The target was a YhbY family RNA-binding protein from a Myxococcales bacterium.

Target sequence: MAPSTKDLAGFQRRHLRKLAHSRKPIVFVGDAGVSDAVVAALDAALADHELVKVKLPGAEGKKALAAELAKRSSANLCGLVGHMAILFRPDPDESQIDLPTREN

Starting antibody Fv, with VH and VL each numbered sequentially: VH: QVQLVQSGAEVKKPGASVKVSCKASGYNFNAPFLHWVRQAPGQGLEWMGETLVALGTPTYNEKFKGKATMTRDTSTSTAYMELSSLRSEDTAVYYCTIRITHEGDERYWGQGTLVTVSS VL: DIVMTQTPLSLSVTPGQPASISCRSSQSVVNIGVIIIIEWYLQKPGQSPKLLIYKNSRRASGVPDRFSGSGSGTDFTLKISRVEAEDVGVYYCFQKDDTPNTFGQGTKLEIK

Folding the sequences together gives this model.
Amino acid sequence: MAPSTKDLAGFQRRHLRKLAHSRKPIVFVGDAGVSDAVVAALDAALADHELVKVKLPGAEGKKALAAELAKRSSANLCGLVGHMAILFRPDPDESQIDLPTREN
Amino acid sequence: QVQLVQSGAEVKKPGASVKVSCKASGYNFNAPFLHWVRQAPGQGLEWMGETLVALGTPTYNEKFKGKATMTRDTSTSTAYMELSSLRSEDTAVYYCTIRITHEGDERYWGQGTLVTVSS
Amino acid sequence: DIVMTQTPLSLSVTPGQPASISCRSSQSVVNIGVIIIIEWYLQKPGQSPKLLIYKNSRRASGVPDRFSGSGSGTDFTLKISRVEAEDVGVYYCFQKDDTPNTFGQGTKLEIK
């Protein structure tokens, strides 16, 4: 089954943003933008980690860059925090990250 | 099919450096992380680090920071690990390895490169 | 660092008898919410390691069904229902969810 692009509930995205707080970005978008190399790197990172922070080069166009990253990696955009895009793509068979099923 | 072919055995003196190569074929070189694992004679496996191949970004086991430098060349589909300031305790077999998840988890290993450091 | 502790470190088994290898991780979760899962490898004499089990319990391609993995949290087990001569080697558990990734110390399986 392909990686899910299903909508997450707002409380689920909040949970994932909280979980990502302590994580370091491992993918960096440079001046060339969302190149094929960046997408390949993000895909590898999502396959290994499911929840990934991507550092964006600056404030200009960060929403568009984040949306492009999510689309091209078939990941959920959980949010933008500063210049960090938080992306989630769970393993289709068995995810290591439990999502809340209720708002708390 | 999927192959990781490593450079041949090396004999070095203490203080020298060595660069081990790992040439990949049969898969998209940029798709997975590439990992380095060592095994000292008679000892267990020890993870040294990995390269995010698409960007060339390494992540090191802290134990090997300053010792190991992991790079890659996408034009030749080859990963490298350079070990500097060699000591006798760096004598080991060094493996490159990848995981491919297309049709279940598949793990492929290079044949290993013996690096012997002796005075 | 997540420490993976294997027991026993050495195992001598009569052919046809079962074998069980335990692996215990020092943590069950990396950062809040990431559940640790493990792999099992066999390294036969003179060979590169080979994947036996991934995601705690799934057999890799070509692995006989006499091998099974189980466990969750901090306690994981590899079982061989009937040991054969070809099963000789060193078994390692491995976690890849935290940096550094870490192997157990290895369990040497011999035929007696």

Every structure here was computed, and every binding outcome is a prediction from a modeled interface, not a measurement.

We began with VH Ala31→Gly, VH Leu52→Pro and VL Asp97→Leu. The starting design had no reliable placement on the target, so the old residues had no known partners. According to the prediction, these mutations made the binder worse at holding the target. The variant could not be placed either, and the start remained the current lead.

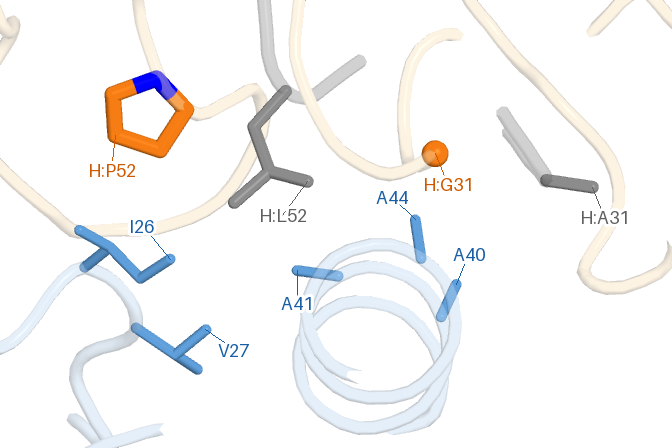
VH Leu52→Pro and Ala31→Gly with target Ile26, Val27 and Ala41, with old side chains in gray, new ones in orange and target residues in blue. Each close-up shows one of several predicted models, with close polar atoms joined by dashes; the discussion ignores those that don't recur across predictions.

Trial 2 enlarged two hydrophobic side chains, again with no known partners: VH Ala31→Leu and VH Leu55→Phe. Predicted affinity decreased, and the added bulk brought no dependable pose.

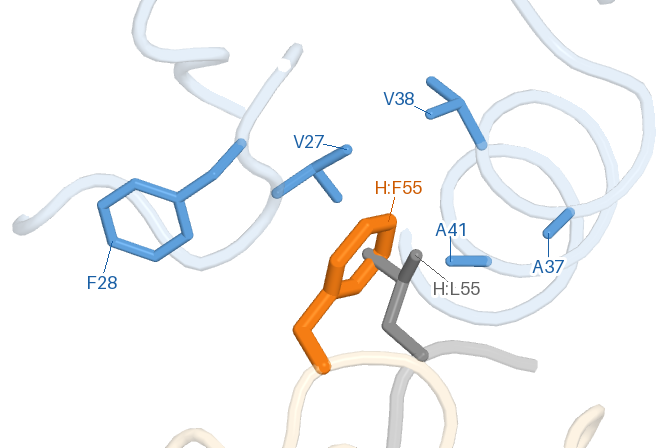
VH Leu55→Phe with target Val27, Phe28, Ala37 and Val38.

Trial 3 added polarity through VH Phe33→Tyr and VL Gly33→Asp. When these entered the current lead, modeled binding weakened. The pose stayed uncertain, leaving no contacts to explain why.

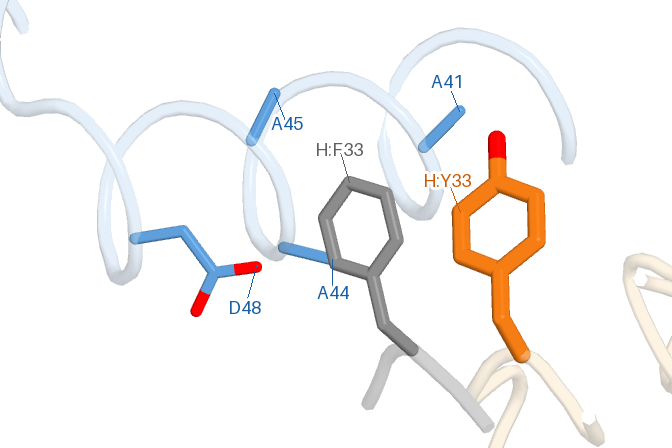
VH Phe33→Tyr with target Ala44, Ala45 and Asp48.

Trial 4 brought in three aromatic rings: VH Ala54→Phe, VH Arg99→Tyr and VL Arg58→Tyr. This variant was predicted to bind less tightly than the current lead, and it too lacked a credible placement.

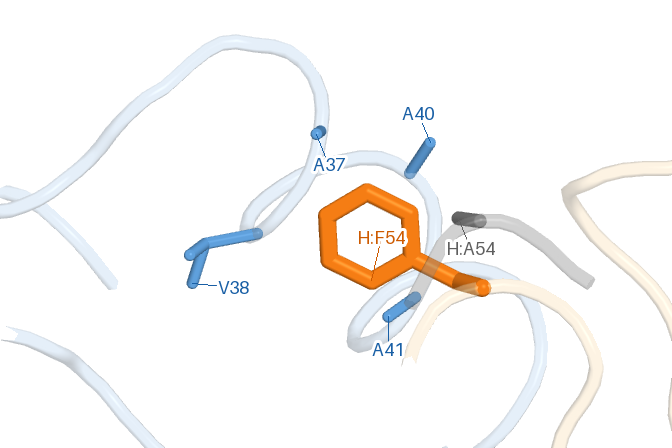
VH Ala54→Phe with target Ala37, Ala40 and Ala41.

Trial 5 rearranged the charges of CDR-H3 with VH Arg99→Gln and VH Glu106→Lys. If tested, the pair would be expected to come out behind the current lead. The binding site remained unresolved.

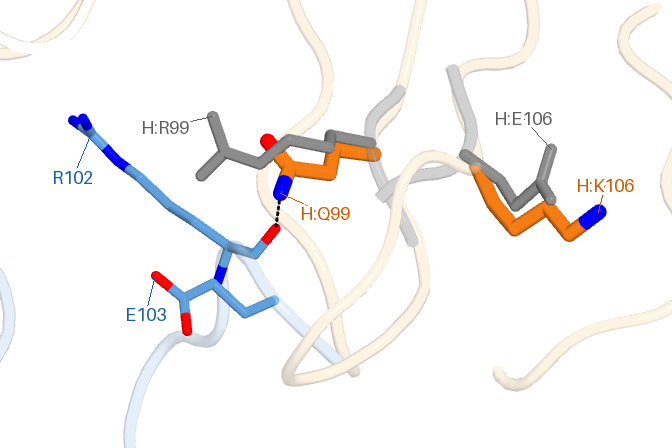
VH Arg99→Gln and Glu106→Lys with target Arg102 and Glu103, the old binder overlaid on the new pose.

Trial 6 combined VH Ala54→Gly, VH Arg99→Gly and VL Ile37→Arg. The prediction was a poorer hold on the target, still without a trustworthy pose, so we kept the starting design.

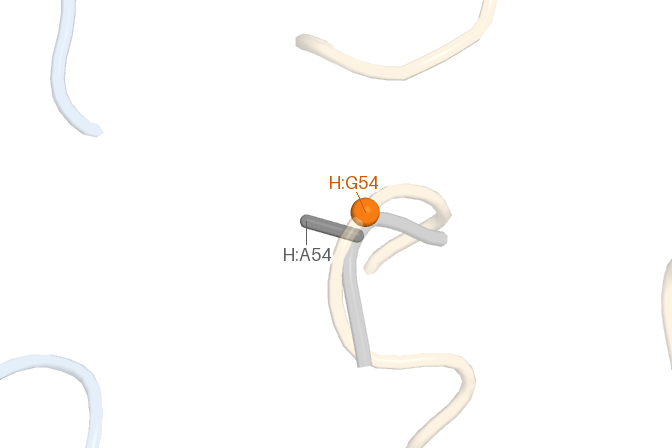
VH Ala54→Gly, the old binder overlaid on the new pose, with no target residue near enough to draw.

Trial 7 combined VH Gly104→Arg, VL Val29→Pro and VL Ile37→Arg, at positions whose partners were still unknown. Predicted affinity increased greatly, and this became the current lead. Now we had a credible pose. VL Arg37, in CDR-L1, formed a salt bridge with target Glu50, hydrogen-bonded to the backbone of target Glu94 and rested against target Gln96. The other two new residues made no consistent target contact. A positive charge plausibly suited this acidic patch, but the same arginine had not sufficed in trial 6, so its companions evidently mattered.

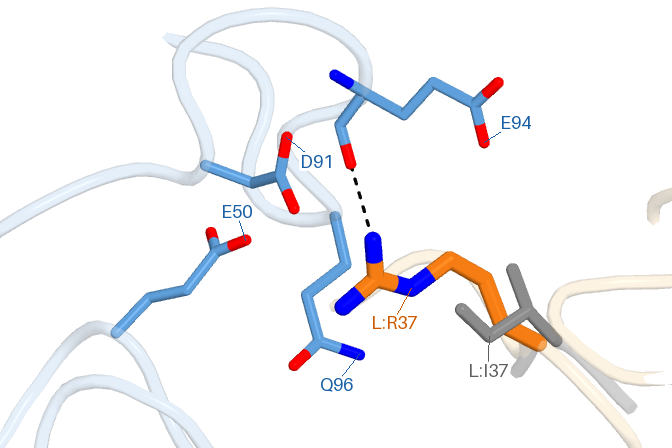
VL Ile37→Arg with target Glu50, Asp91, Glu94 and Gln96.

Trial 8 made VH Thr57→Ile, VL Gly33→Thr and VL Ile35→Val. VH Thr57 had grazed target Ile26 and Phe28, and VL Gly33 had brushed target Leu19 and Ile97. VL Ile35 had lain against target Gln96, hydrogen-bonding to it through its backbone. With these mutations, modeled binding was much weaker, and the pose became unreliable. Branched threonine may have restricted a loop that relied on glycine, though the three effects could not be separated.

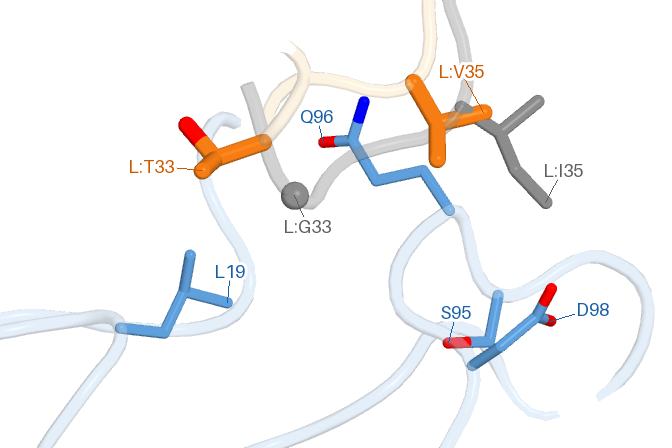
VL Ile35→Val and Gly33→Thr with target Leu19 and Gln96, the variant overlaid on the earlier pose.

Trial 9 made VH Ala54→Ser and VL Val34→Asp. The alanine had sat against Ala40 and Ala41 on a target helix, and the valine against target Ile97. The variant was predicted to bind far less tightly and could no longer be placed. Both mutations put polar groups at nonpolar contacts, where they probably had to shed water for little return.

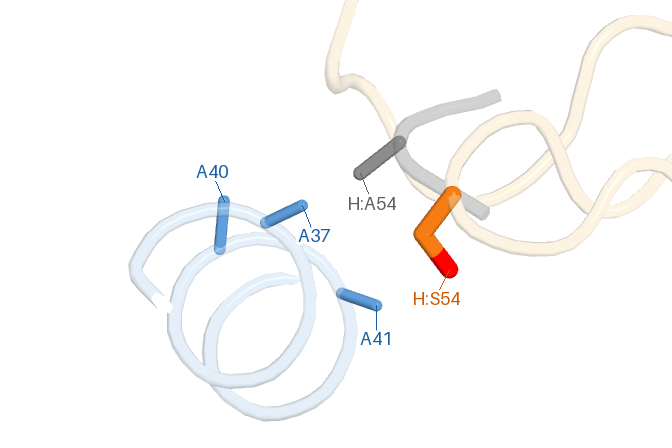
VH Ala54→Ser with target Ala37, Ala40 and Ala41.

Trial 10 removed two positive charges with VH Arg107→Gln and VL Arg58→Asn. The first arginine had no lasting target contact, while the second formed a salt bridge with target Glu94. The prediction put this pair ahead, and it became the current lead. Yet neither new residue held a target contact. Also gone were the salt bridge from VH Arg99 to target Asp48, the packing of VL Val34 on target Ile97, and one hydrogen bond from VL Ile35 to target Gln96. The contacts did not explain this gain.

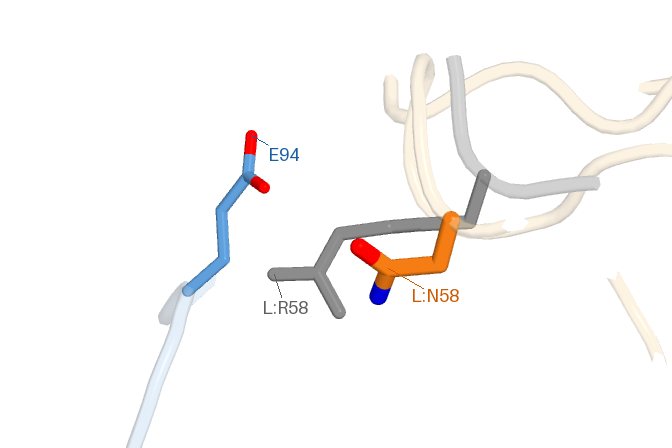
VL Arg58→Asn with target Glu94.

Trial 11 made VH Leu52→Phe and VL Asn56→Thr. The leucine had nestled against target Ile26 and Ala41, and the asparagine had hydrogen-bonded to target Glu94. According to the prediction, the binder held the target less well. The hydrogen bond vanished and the pose shifted, with the new ring meeting target Val27, Phe28 and Ala41. VH Leu55 and Thr57 reached target Phe28, while VH Phe33 left target Ala44 and Asp48 for Ala41. The bulkier ring may have pushed VH out of its seat, although the lost bond could also have counted.

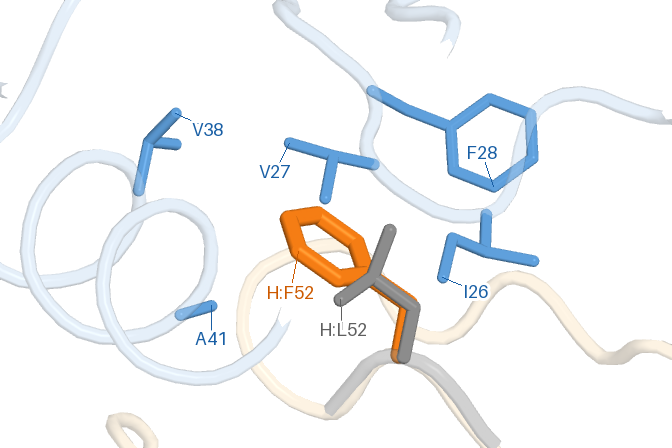
VH Leu52→Phe with target Ile26, Val27, Phe28 and Ala41, the old binder overlaid on the new pose.

Trial 12 made VH Thr59→Ile and VL Asp97→Glu. The threonine had only skimmed target Ile26, while the aspartate both hydrogen-bonded to target Gln96 and lay against it. Predicted affinity decreased. The isoleucine made fuller contact with target Ile26, and VL Arg37 gained a salt bridge to target Asp91. The glutamate kept the hydrogen bond but lost the packing, so perhaps the longer side chain fitted less snugly.

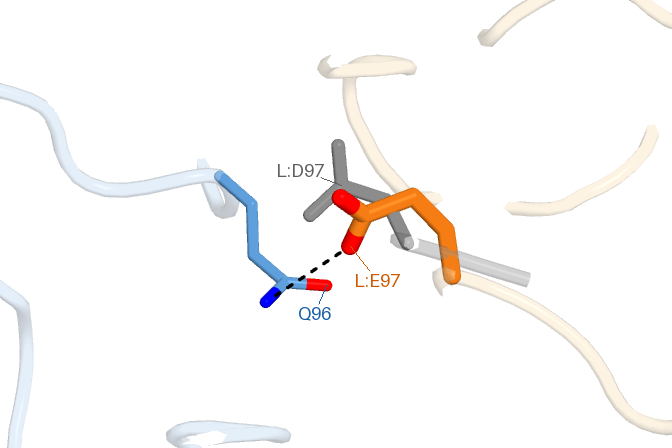
VL Asp97→Glu with target Gln96.

Trial 13 made VL Gly33→Leu and VL Arg37→Ser. The glycine had lightly touched target Leu19, Gln96 and Ile97. The arginine had paired with target Glu50, bonded to the backbone of target Glu94 and leaned on target Glu94 and Gln96. When both were replaced, modeled binding weakened sharply, and no dependable pose remained. Serine lacked arginine's charge and reach, and leucine may have crowded the loop.

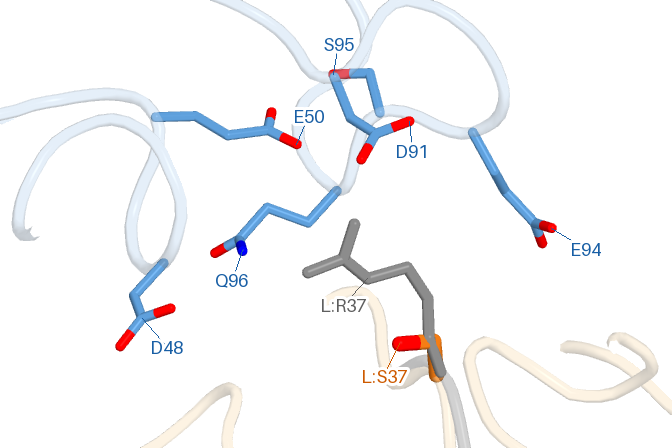
VL Arg37→Ser with target Glu50, Glu94 and Gln96, the variant overlaid on the earlier pose.

Trial 14 made VH Leu52→Tyr, VL Gly33→Arg and VL Lys55→Asn. The leucine had contacted target Ile26 and Ala41, the glycine had skirted target Leu19, Gln96 and Ile97, and the lysine had formed a salt bridge with target Asp91. This variant was predicted to bind far less tightly, and its placement became uncertain. Added bulk at either of the first two sites, or the lost charge pair, could have been responsible.

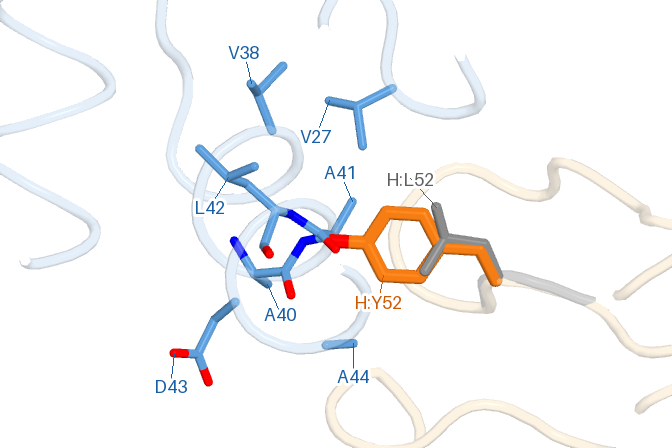
VH Leu52→Tyr with target Val27, Ala41 and Ala44, the variant overlaid on the earlier pose.

Trial 15 made VH Pro32→Thr and VL Ile36→Leu, at CDR-H1 and CDR-L1 positions with no persistent target contact. If tested, the pair would be expected to come out ahead, and it became the current lead. Neither new residue engaged the target, but nearby ones did more. VL Val34 now rested on target Gln96, VL Ile35 regained its hydrogen bond to that glutamine, and VL Arg37 added a salt bridge to target Asp91. The effect was probably indirect, through loop shape.

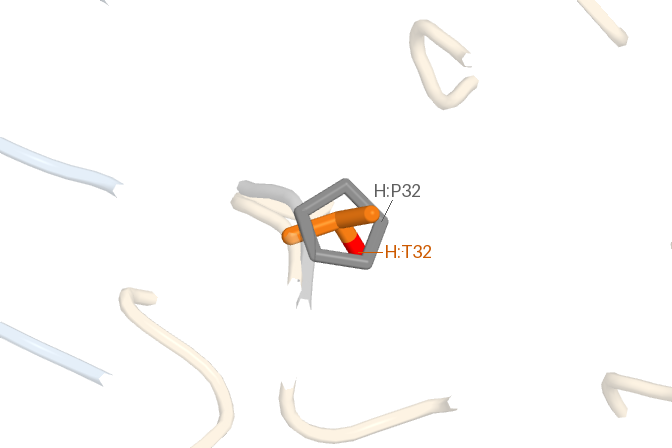
VH Pro32→Thr, with no target residue near enough to draw.

Trial 16 made VL Ile35→Val and VL Arg37→Asp. The isoleucine had packed and hydrogen-bonded with target Gln96. The arginine had bridged target Glu50 and Asp91, bonded to the backbone of target Glu94 and touched target Gln96. The prediction was a far poorer hold. Valine preserved the isoleucine's contacts, but aspartate kept only the packing on target Gln96, and a new hydrogen bond from VL Asn58 to target Glu94 did not compensate. Placing a negative charge among acids was the likeliest cause, though the valine had also appeared in the much weaker trial 8.

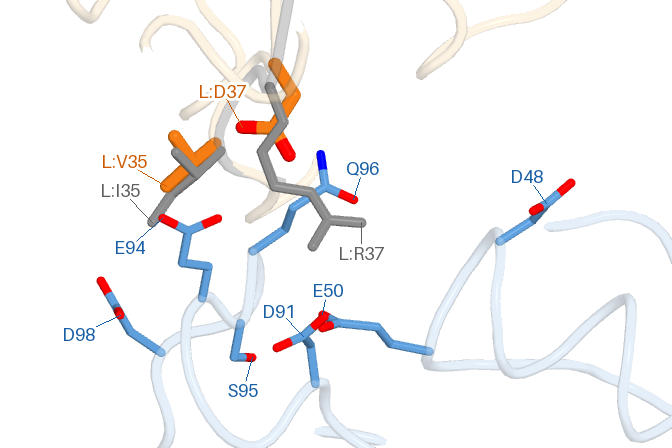
VL Arg37→Asp and Ile35→Val with target Glu50, Asp91, Glu94 and Gln96.

The best design overall was therefore that of trial 15, with a confidently modeled interface and far stronger predicted binding than the start. It carried VH Pro32→Thr, Gly104→Arg and Arg107→Gln, along with VL Val29→Pro, Ile36→Leu, Ile37→Arg and Arg58→Asn.

Its sequence was: VH: QVQLVQSGAEVKKPGASVKVSCKASGYNFNATFLHWVRQAPGQGLEWMGETLVALGTPTYNEKFKGKATMTRDTSTSTAYMELSSLRSEDTAVYYCTIRITHERDEQYWGQGTLVTVSS VL: DIVMTQTPLSLSVTPGQPASISCRSSQSPVNIGVILRIEWYLQKPGQSPKLLIYKNSNRASGVPDRFSGSGSGTDFTLKISRVEAEDVGVYYCFQKDDTPNTFGQGTKLEIK

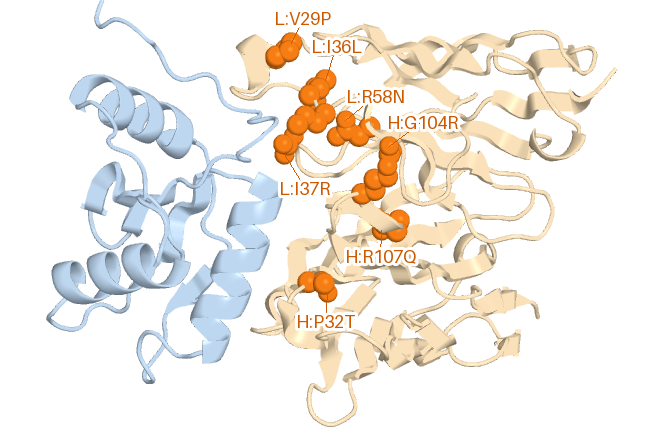
The whole final complex, with the target in pale blue, the binder in pale orange and changed side chains as orange spheres.

So what did this target want? Since mutations always came in groups, the preferences at single positions were inferences. On the VH side, the predictions favored nonpolar residues against an alanine-rich helix: VH Phe33 on target Ala44, Ala45 and Asp48, VH Leu52 on target Ala41, a small VH Ala54 on target Ala37, Ala40 and Ala41, and VH Leu55 on target Val27, Ala37, Val38 and Ala41.

On the VL side, they favored long, positive side chains, with VL Arg37 reaching target Glu50 and Asp91 and VL Lys55 also pairing with target Asp91. Around target Gln96, they favored hydrophobic VL Val34 and Ile35, the backbone hydrogen bonds of the latter, and a short hydrogen-bond acceptor at VL Asp97.

The predictions argued against aromatic bulk at VH 52, polar groups at VH 54 or VL 34, anything larger than glycine at VL 33 and, most of all, a short or acidic replacement for VL Arg37.